# Changing a minibinder against a methyltransferase domain-containing protein

The target was a methyltransferase domain-containing protein from Sphingomonadales.

Target sequence: MNFLLSKGQLSIPKGASVLHVAPGEPSLVDRFRAKSTNYIPADLSPELYPVPSIKRIDLMEPFGIEEFDIFYASHVLEHVPDDAIVLANIFNALKPGGEAWLIVPLWEKPTEDGDLGMPPKVREELFGQWDHVRQYGRDIVSRLRAAGFDVELFESSDLGDQDIGRFGLGETLFRATRPCS

Starting binder sequence: MTAEEMFEIAQKIYRAMDRAYKKAKKSASEEEKLYYWRLYKDFRDLLYEFNALFTQKLAERRKQ

Modelled complex:
Amino acid sequence: MNFLLSKGQLSIPKGASVLHVAPGEPSLVDRFRAKSTNYIPADLSPELYPVPSIKRIDLMEPFGIEEFDIFYASHVLEHVPDDAIVLANIFNALKPGGEAWLIVPLWEKPTEDGDLGMPPKVREELFGQWDHVRQYGRDIVSRLRAAGFDVELFESSDLGDQDIGRFGLGETLFRATRPCS
Amino acid sequence: MTAEEMFEIAQKIYRAMDRAYKKAKKSASEEEKLYYWRLYKDFRDLLYEFNALFTQKLAERRKQ
Repeated sequence: MNFLLSKGQLSIPKGASVLHVAPGEPSLVDRFRAKSTNYIPADLSPELYPVPSIKRIDLMEPFGIEEFDIFYASHVLEHVPDDAIVLANIFNALKPGGEAWLIVPLWEKPTEDGDLGMPPKVREELFGQWDHVRQYGRDIVSRLRAAGFDVELFESSDLGDQDIGRFGLGETLFRATRPCS
Repeated sequence: MTAEEMFEIAQKIYRAMDRAYKKAKKSASEEEKLYYWRLYKDFRDLLYEFNALFTQKLAERRKQ
């Protein structure tokens, strides 16, 4: 993320309203605060983050109506119970022309959905981490488009691939834009 | 119905869905567990349809 902002490939509009979920990157928190007039850090478990004024948000529950310019979440979407519901909630909370900036690990296979009733060991064997509900393939683009987004991709090589270990293998940033019309 | 009213209704549907999920997880009997999983699925399907209507309402509001 910081690389794309430094290169100007993504920009935070001056005076933007920003919702940042799972704000685990302090330098990025500082960047968003410096550019936005309304920066909201949020998580389902805000007590786990040393971020001032962090808000409790369950992305499965509708959380806004056309109020954000930017929604940013890294390593969040693979953990939600139902990404169709979450994507609809994000879409409706963004202003027309607003963007969701999403980072998820990718594999080369089609997306496989899990079930929260699945034992953690089975999830780990199937999805590579015990807390992942879903493993995304590139068909995530179809899910984003089905929610109404226009989609642009930034691959690991576009993210300064010398640091691939920081993002893990197969990480991609998805720029999902809510159309103005 | 206003977009704000639809937003509140969507929240209520999700909360009913979440209650059914939690009851299914807590159920001791297979019959009771099956009942709450069916209820969860029905609320989820309702929420899919309602979210489509809500998105459409927001698009209509832009034309005003």

Every structure and binding outcome here was predicted, and none was measured.

## Step 1: Asn51 to Gln, Arg62 to Tyr

On the binder's second helix, Asn51 rested against target Ala88, while Arg62 grazed target Cys180 and Ser181. Against the starting design, the first incumbent, the predicted outcome was a large loss. The variant could not be placed reliably. The longer Gln may have crowded Ala88, though either change could have been responsible.

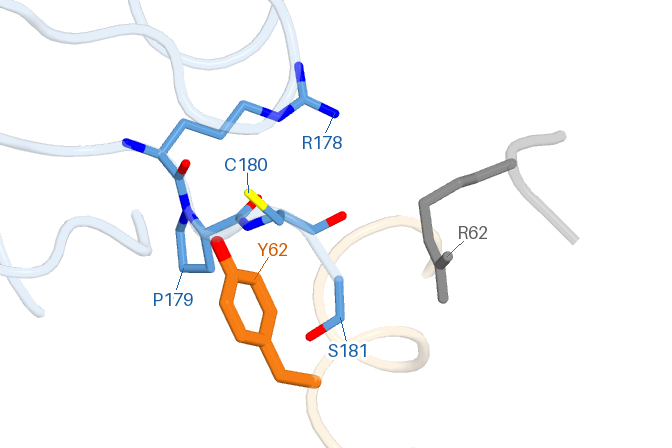
Arg62 to Tyr, overlaid on the earlier pose, with the old side chain gray, the new one orange, and target Arg178 through Ser181 blue. Only one of the repeated predictions is pictured each time, with dashes for its possible hydrogen bonds; a bond that most other predictions lack is treated as absent in the text.

## Step 2: Leu47 to Phe, Phe54 to Ile

On the same helix, Leu47 lay against target Ile85, and Phe54 against target Ile65 and Asn92. In the model, these changes left the binder much worse at binding. No dependable pose emerged. Both replacements were hydrophobic, suggesting that shape mattered too.

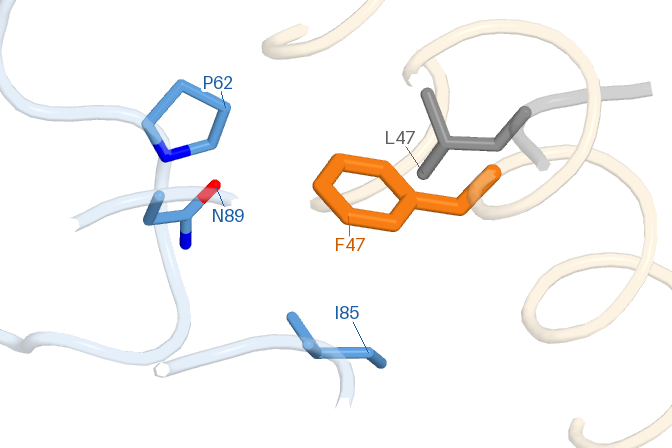
Leu47 to Phe near target Pro62, Ile85 and Asn89.

## Step 3: Gln11 to Asn, Tyr48 to Val

Gln11, on the first helix, touched target Pro62 and hydrogen-bonded to its backbone. Tyr48, on the second, hydrogen-bonded to target Asp82 and covered Ala84 and Ile85. Predicted affinity fell sharply.

Asn11 still touched Pro62, but Val48 only brushed Ile85, and both hydrogen bonds vanished, probably for lack of reach. New contacts, including a salt bridge from binder Arg44 to Asp82, did not compensate.

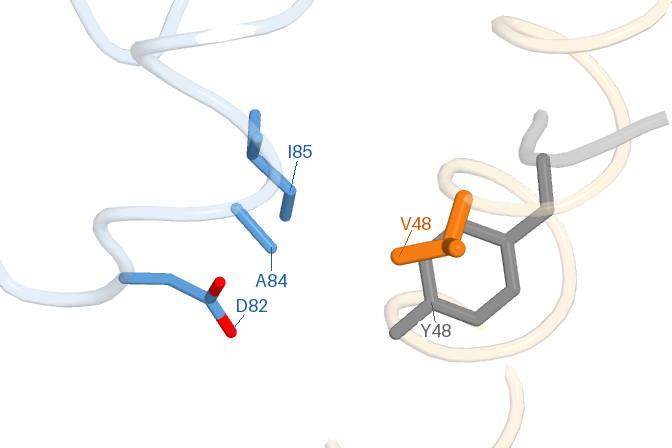
Tyr48 to Val beside target Asp82, Ala84 and Ile85.

## Step 4: Lys25 to Ile, Asn51 to Lys

Lys25, on the first helix, skimmed target Leu116 and Gly117, and Asn51 sat against target Ala88. The modelled variant looked like a far worse binder than the incumbent. Its placement was uncertain, as in step 1, hinting again at limited room around position 51.

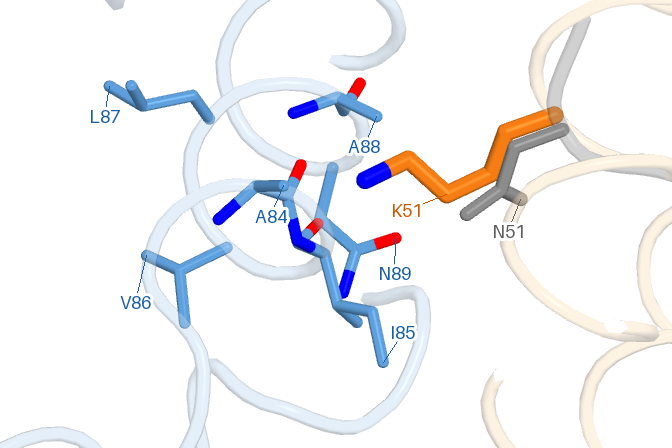
Asn51 to Lys, overlaid on the earlier pose, with target Ala84 through Asn89.

## Step 5: Tyr21 to Gln, Arg61 to Gln

Tyr21, on the first helix, lightly touched target Leu116. Arg61, late in the second, formed a salt bridge with target Glu66. This pair was predicted to underperform the incumbent badly. Gln21 kept the light touch, but Gln61 held no lasting contact, making the lost charge pair the likelier cause.

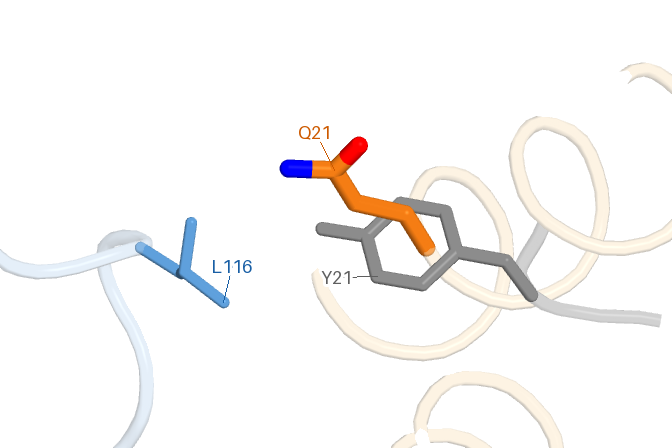
Tyr21 to Gln beside target Leu116.

## Step 6: Lys33 to Ala, Ala59 to Ile

Neither Lys33 nor Ala59, toward opposite ends of the second helix, made consistent contact with the target. Computed binding was stronger than in the incumbent, and both changes were carried forward.

Ile59 settled against target Phe91 and Ala33 grazed target Pro119 and Val122, although binder Gln11 lost its hydrogen bond to the target backbone. Covering an aromatic ring with a larger hydrophobic side chain plausibly helped, but neither change was tested alone.

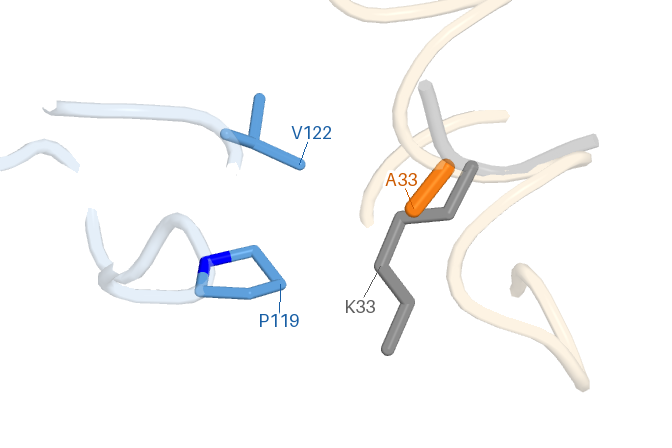
Lys33 to Ala near target Pro119 and Val122, with the old binder overlaid on the new pose.

## Step 7: Lys25 to Asp, Arg38 to Gln

Lys25 skimmed target Leu116 and Gly117, while Arg38, on the second helix, formed a salt bridge with target Glu125. The predicted result was a heavy loss against the new incumbent.

Asp25 brushed target Pro119 through Lys121, and Gln38 disengaged. Binder Tyr21 gained contacts, but binder Trp37 and Tyr40 lost their packing against target Leu116. That disturbance may have compounded the missing salt bridge.

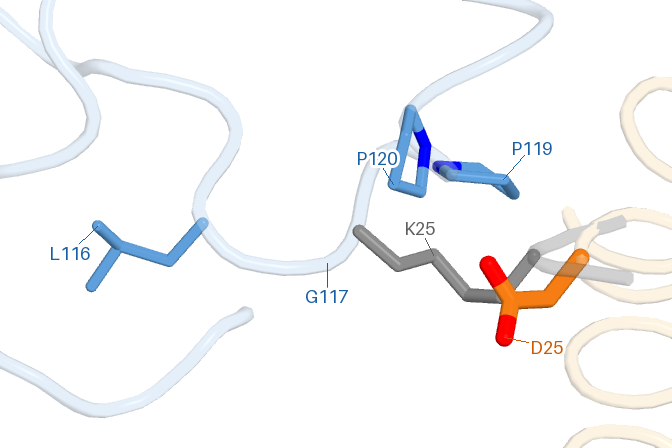
Lys25 to Asp near target Leu116, Gly117, Pro119 and Pro120.

## Step 8: Leu47 to Tyr, Asn51 to Lys

Leu47 and Asn51, a helical turn apart, met target Ile85 and Ala88 respectively. In the model, the changes made binding much worse. No trustworthy pose was found, as in every earlier variant that enlarged either residue. The binder may have sat too close to this target helix to accept more bulk.

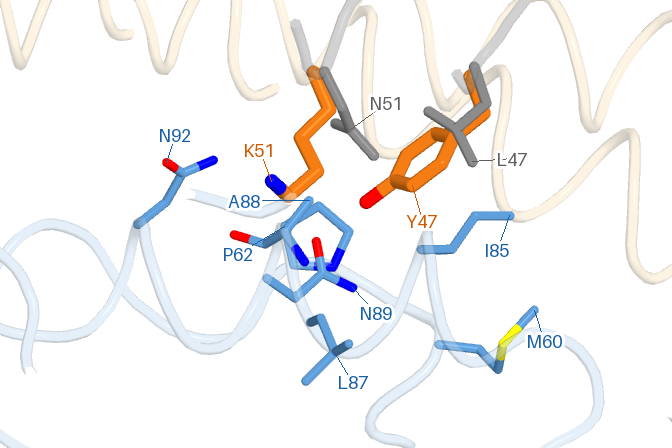
Leu47 to Tyr and Asn51 to Lys, overlaid on the earlier pose, near target Ile85, Ala88 and Asn89.

## Step 9: Phe7 to Tyr, Gln11 to Trp

Phe7, on the first helix, lay along the target loop from Pro62 through Ile65. Gln11 touched Pro62 and now hydrogen-bonded to target Glu61. Expected affinity dropped steeply. With no reliable placement, contacts could not explain why, though a buried hydroxyl or an oversized Trp ring was a possible cause.

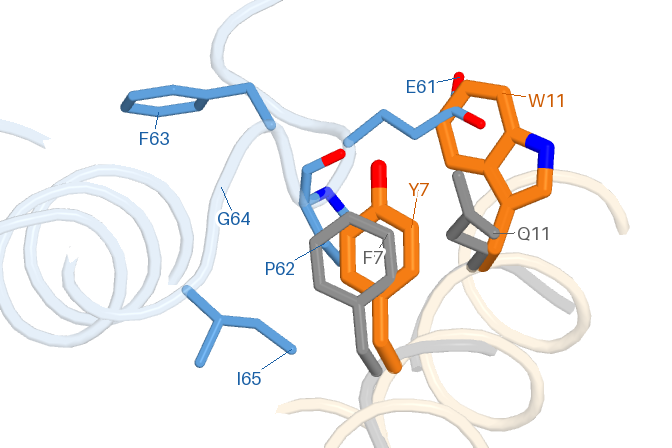
Phe7 to Tyr and Gln11 to Trp, overlaid on the earlier pose, with target Glu61 through Ile65.

## Step 10: Leu58 to Ser, Ile59 to Arg

Late in the second helix, Leu58 leaned on target Glu66 and Asn92, and Ile59 on target Phe91. The variant looked far weaker than the incumbent in the prediction.

Ser58 merely grazed Phe91, and Arg59 found no stable partner. Binder Phe54, Thr55 and Arg61 each lost an interaction too, suggesting that the hydrophobic pair had helped seat this whole stretch.

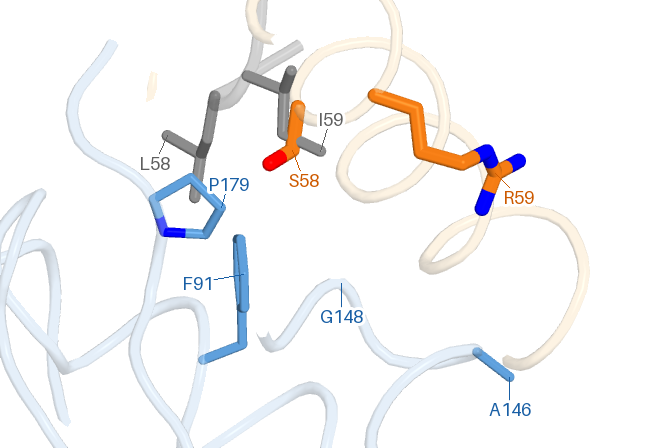
Leu58 to Ser and Ile59 to Arg with target Phe91, Ala146, Gly148 and Pro179, the old binder overlaid on the new pose.

## Step 11: Arg15 to Lys, Ala33 to Gly

Arg15, on the first helix, formed a salt bridge with target Glu61, and Ala33 brushed target Pro119 and Val122. The pair was predicted to underperform the incumbent.

Lys15 scarcely reached Glu61, and Gly33 lost contact. The first helix gained some contacts, but binder Met17, Tyr40 and Tyr48 each lost one. Lys kept the charge but perhaps lacked Arg's reach, while Gly may have loosened its helix.

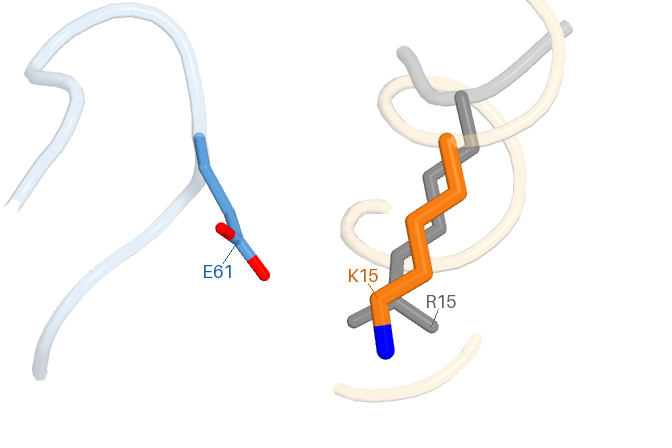
Arg15 to Lys beside target Glu61.

## Step 12: Ser29 to Asp, Arg62 to Asn

Ser29, in the binder's loop, had no regular target partner. Arg62 now formed a salt bridge with target Glu66 and touched target Pro96, but lay near target Arg178, another positive charge. Modelled binding was stronger than in the incumbent, and both changes were kept.

Asn62 hydrogen-bonded to Glu66 and still touched Pro96, so it plausibly relieved repulsion while keeping both partners. Asp29 remained unengaged, though a contribution from it could not be excluded.

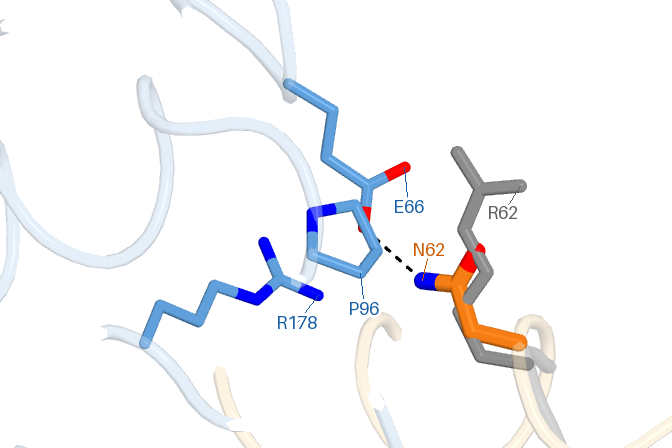
Arg62 to Asn among target Glu66, Pro96 and Arg178.

## Step 13: Ala3 to Met, Arg61 to Thr

Ala3, early in the first helix, grazed target Ile65, and Arg61 paired with target Glu66. The computed outcome was a large loss against the new incumbent. Met3 added no real packing, Thr61 disengaged, and the binder shifted. As in step 5, removing this salt bridge was the probable cost.

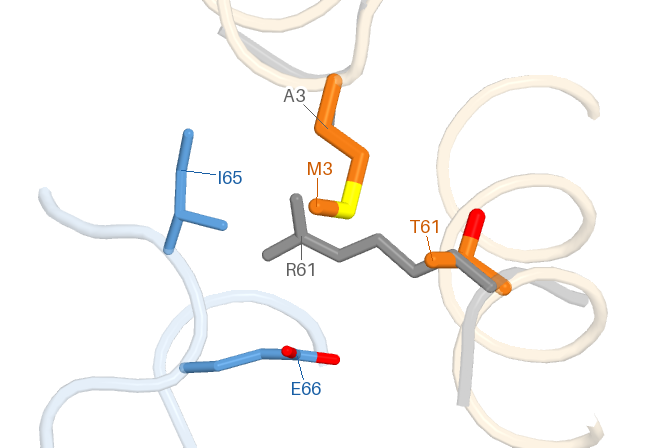
Ala3 to Met and Arg61 to Thr near target Ile65 and Glu66.

## Step 14: Glu30 to Arg, Phe54 to Met

Glu30, at the start of the second helix, skimmed target Lys121, while Phe54 spanned target Ile65 and Asn92. In the model, the binder appeared much worse at binding. Arg30 lost contact, Met54 retained only Asn92, and the pose moved. Together with step 2, this suggested that the broad, flat ring fitted better than an aliphatic chain.

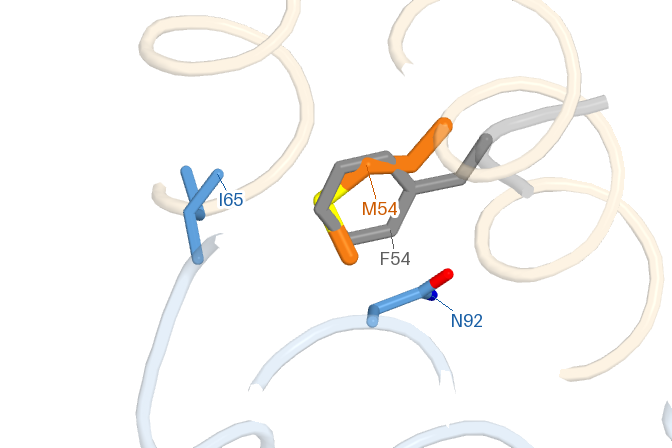
Phe54 to Met beside target Ile65 and Asn92.

## Step 15: Met17 to Ile, Trp37 to Leu

Met17, on the first helix, touched target Ile85. Trp37, on the second, covered target Leu116, Met118 and Val122. Predicted affinity fell a long way.

Neither replacement stayed in contact. Despite some new interactions elsewhere, binder Arg15 lost its salt bridge, Tyr48 its hydrogen bond, and Tyr40 its hold on Leu116. The shorter side chains probably could not reach their hydrophobic partners.

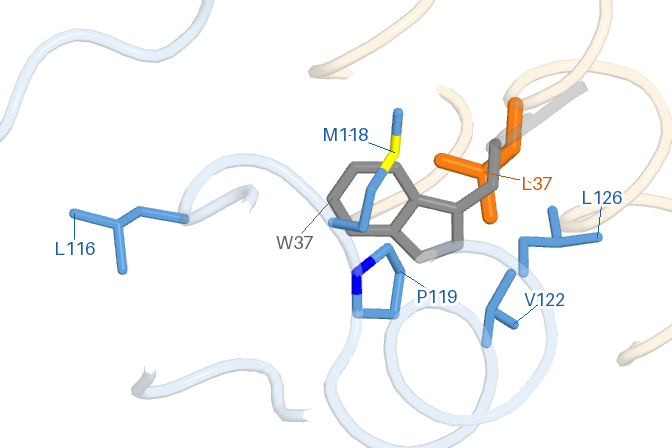
Trp37 to Leu near target Leu116, Met118 and Val122.

## Step 16: Arg15 to Lys, Glu30 to Pro

Arg15 paired with target Glu61, and Glu30 lightly touched target Lys121. The modelled variant looked like a much poorer binder than the incumbent. Lys15 again only brushed Glu61, Pro30 made no lasting contact, and binder Tyr40 left target Leu116. The repeat suggested that charge alone was insufficient at position 15, though Pro may also have altered the backbone.

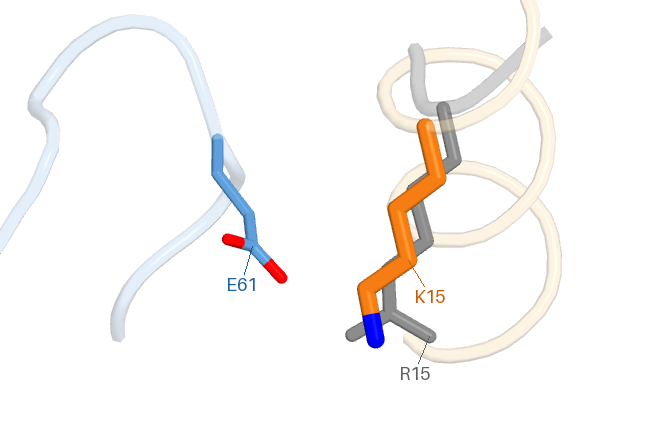
Arg15 to Lys with target Glu61.

## Step 17: Tyr40 to Gln, Leu58 to Val

On the second helix, Tyr40 rested on target Leu116 and Phe127, and Leu58 on target Ile65, Glu66 and Asn92. The pair was predicted to fall far short of the incumbent. Val58 kept all three partners, whereas Gln40 only grazed target Trp130, pointing to lost aromatic packing as the likelier cause.

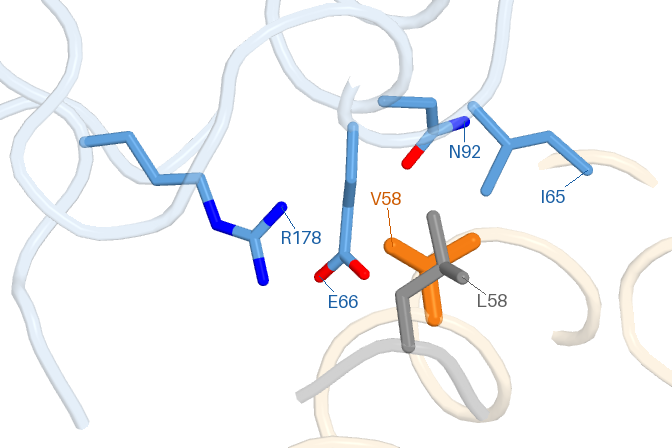
Leu58 to Val among target Ile65, Glu66, Asn92 and Arg178.

## The final design and what the target wants

The best design came from step 12 and carried Ser29 to Asp, Lys33 to Ala, Ala59 to Ile and Arg62 to Asn. It was predicted to bind far better than the start, with a confidently modelled interface.

Final binder sequence: MTAEEMFEIAQKIYRAMDRAYKKAKKSADEEEALYYWRLYKDFRDLLYEFNALFTQKLIERNKQ

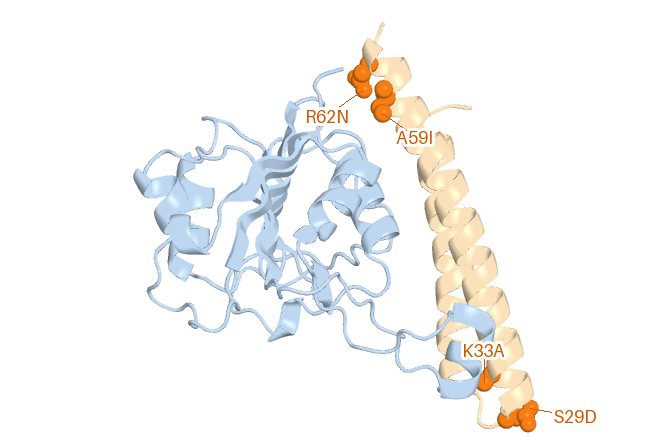
The final complex, with the target pale blue, the binder pale orange, and side chains that differ from the start as orange spheres.

Because changes came in pairs, preferences at single positions remain inferences. The predictions favored binder aromatics over several target patches: Phe7 on the Pro62 loop, Trp37 and Tyr40 around Leu116, Tyr48 at Asp82 and Ile85, and Phe54 across Ile65 and Asn92. Hydrophobic Met17, Leu47, Leu58 and Ile59 filled out the binder's packing, with compact Asn51 facing target Ala88.

Among polar contacts, the predictions favored binder Arg15 and Arg61 opposite target Glu61 and Glu66, and neutral Asn62 near target Arg178. Binder Tyr14 and Thr55, never varied, hydrogen-bonded to target Asp58 and Asn92.

The predictions disfavored enlarging binder positions 47 and 51, or 7 and 11 together, stripping rings from the well-packed aromatics, making 58 and 59 polar, and giving up the arginine salt bridges, even for Lys at position 15.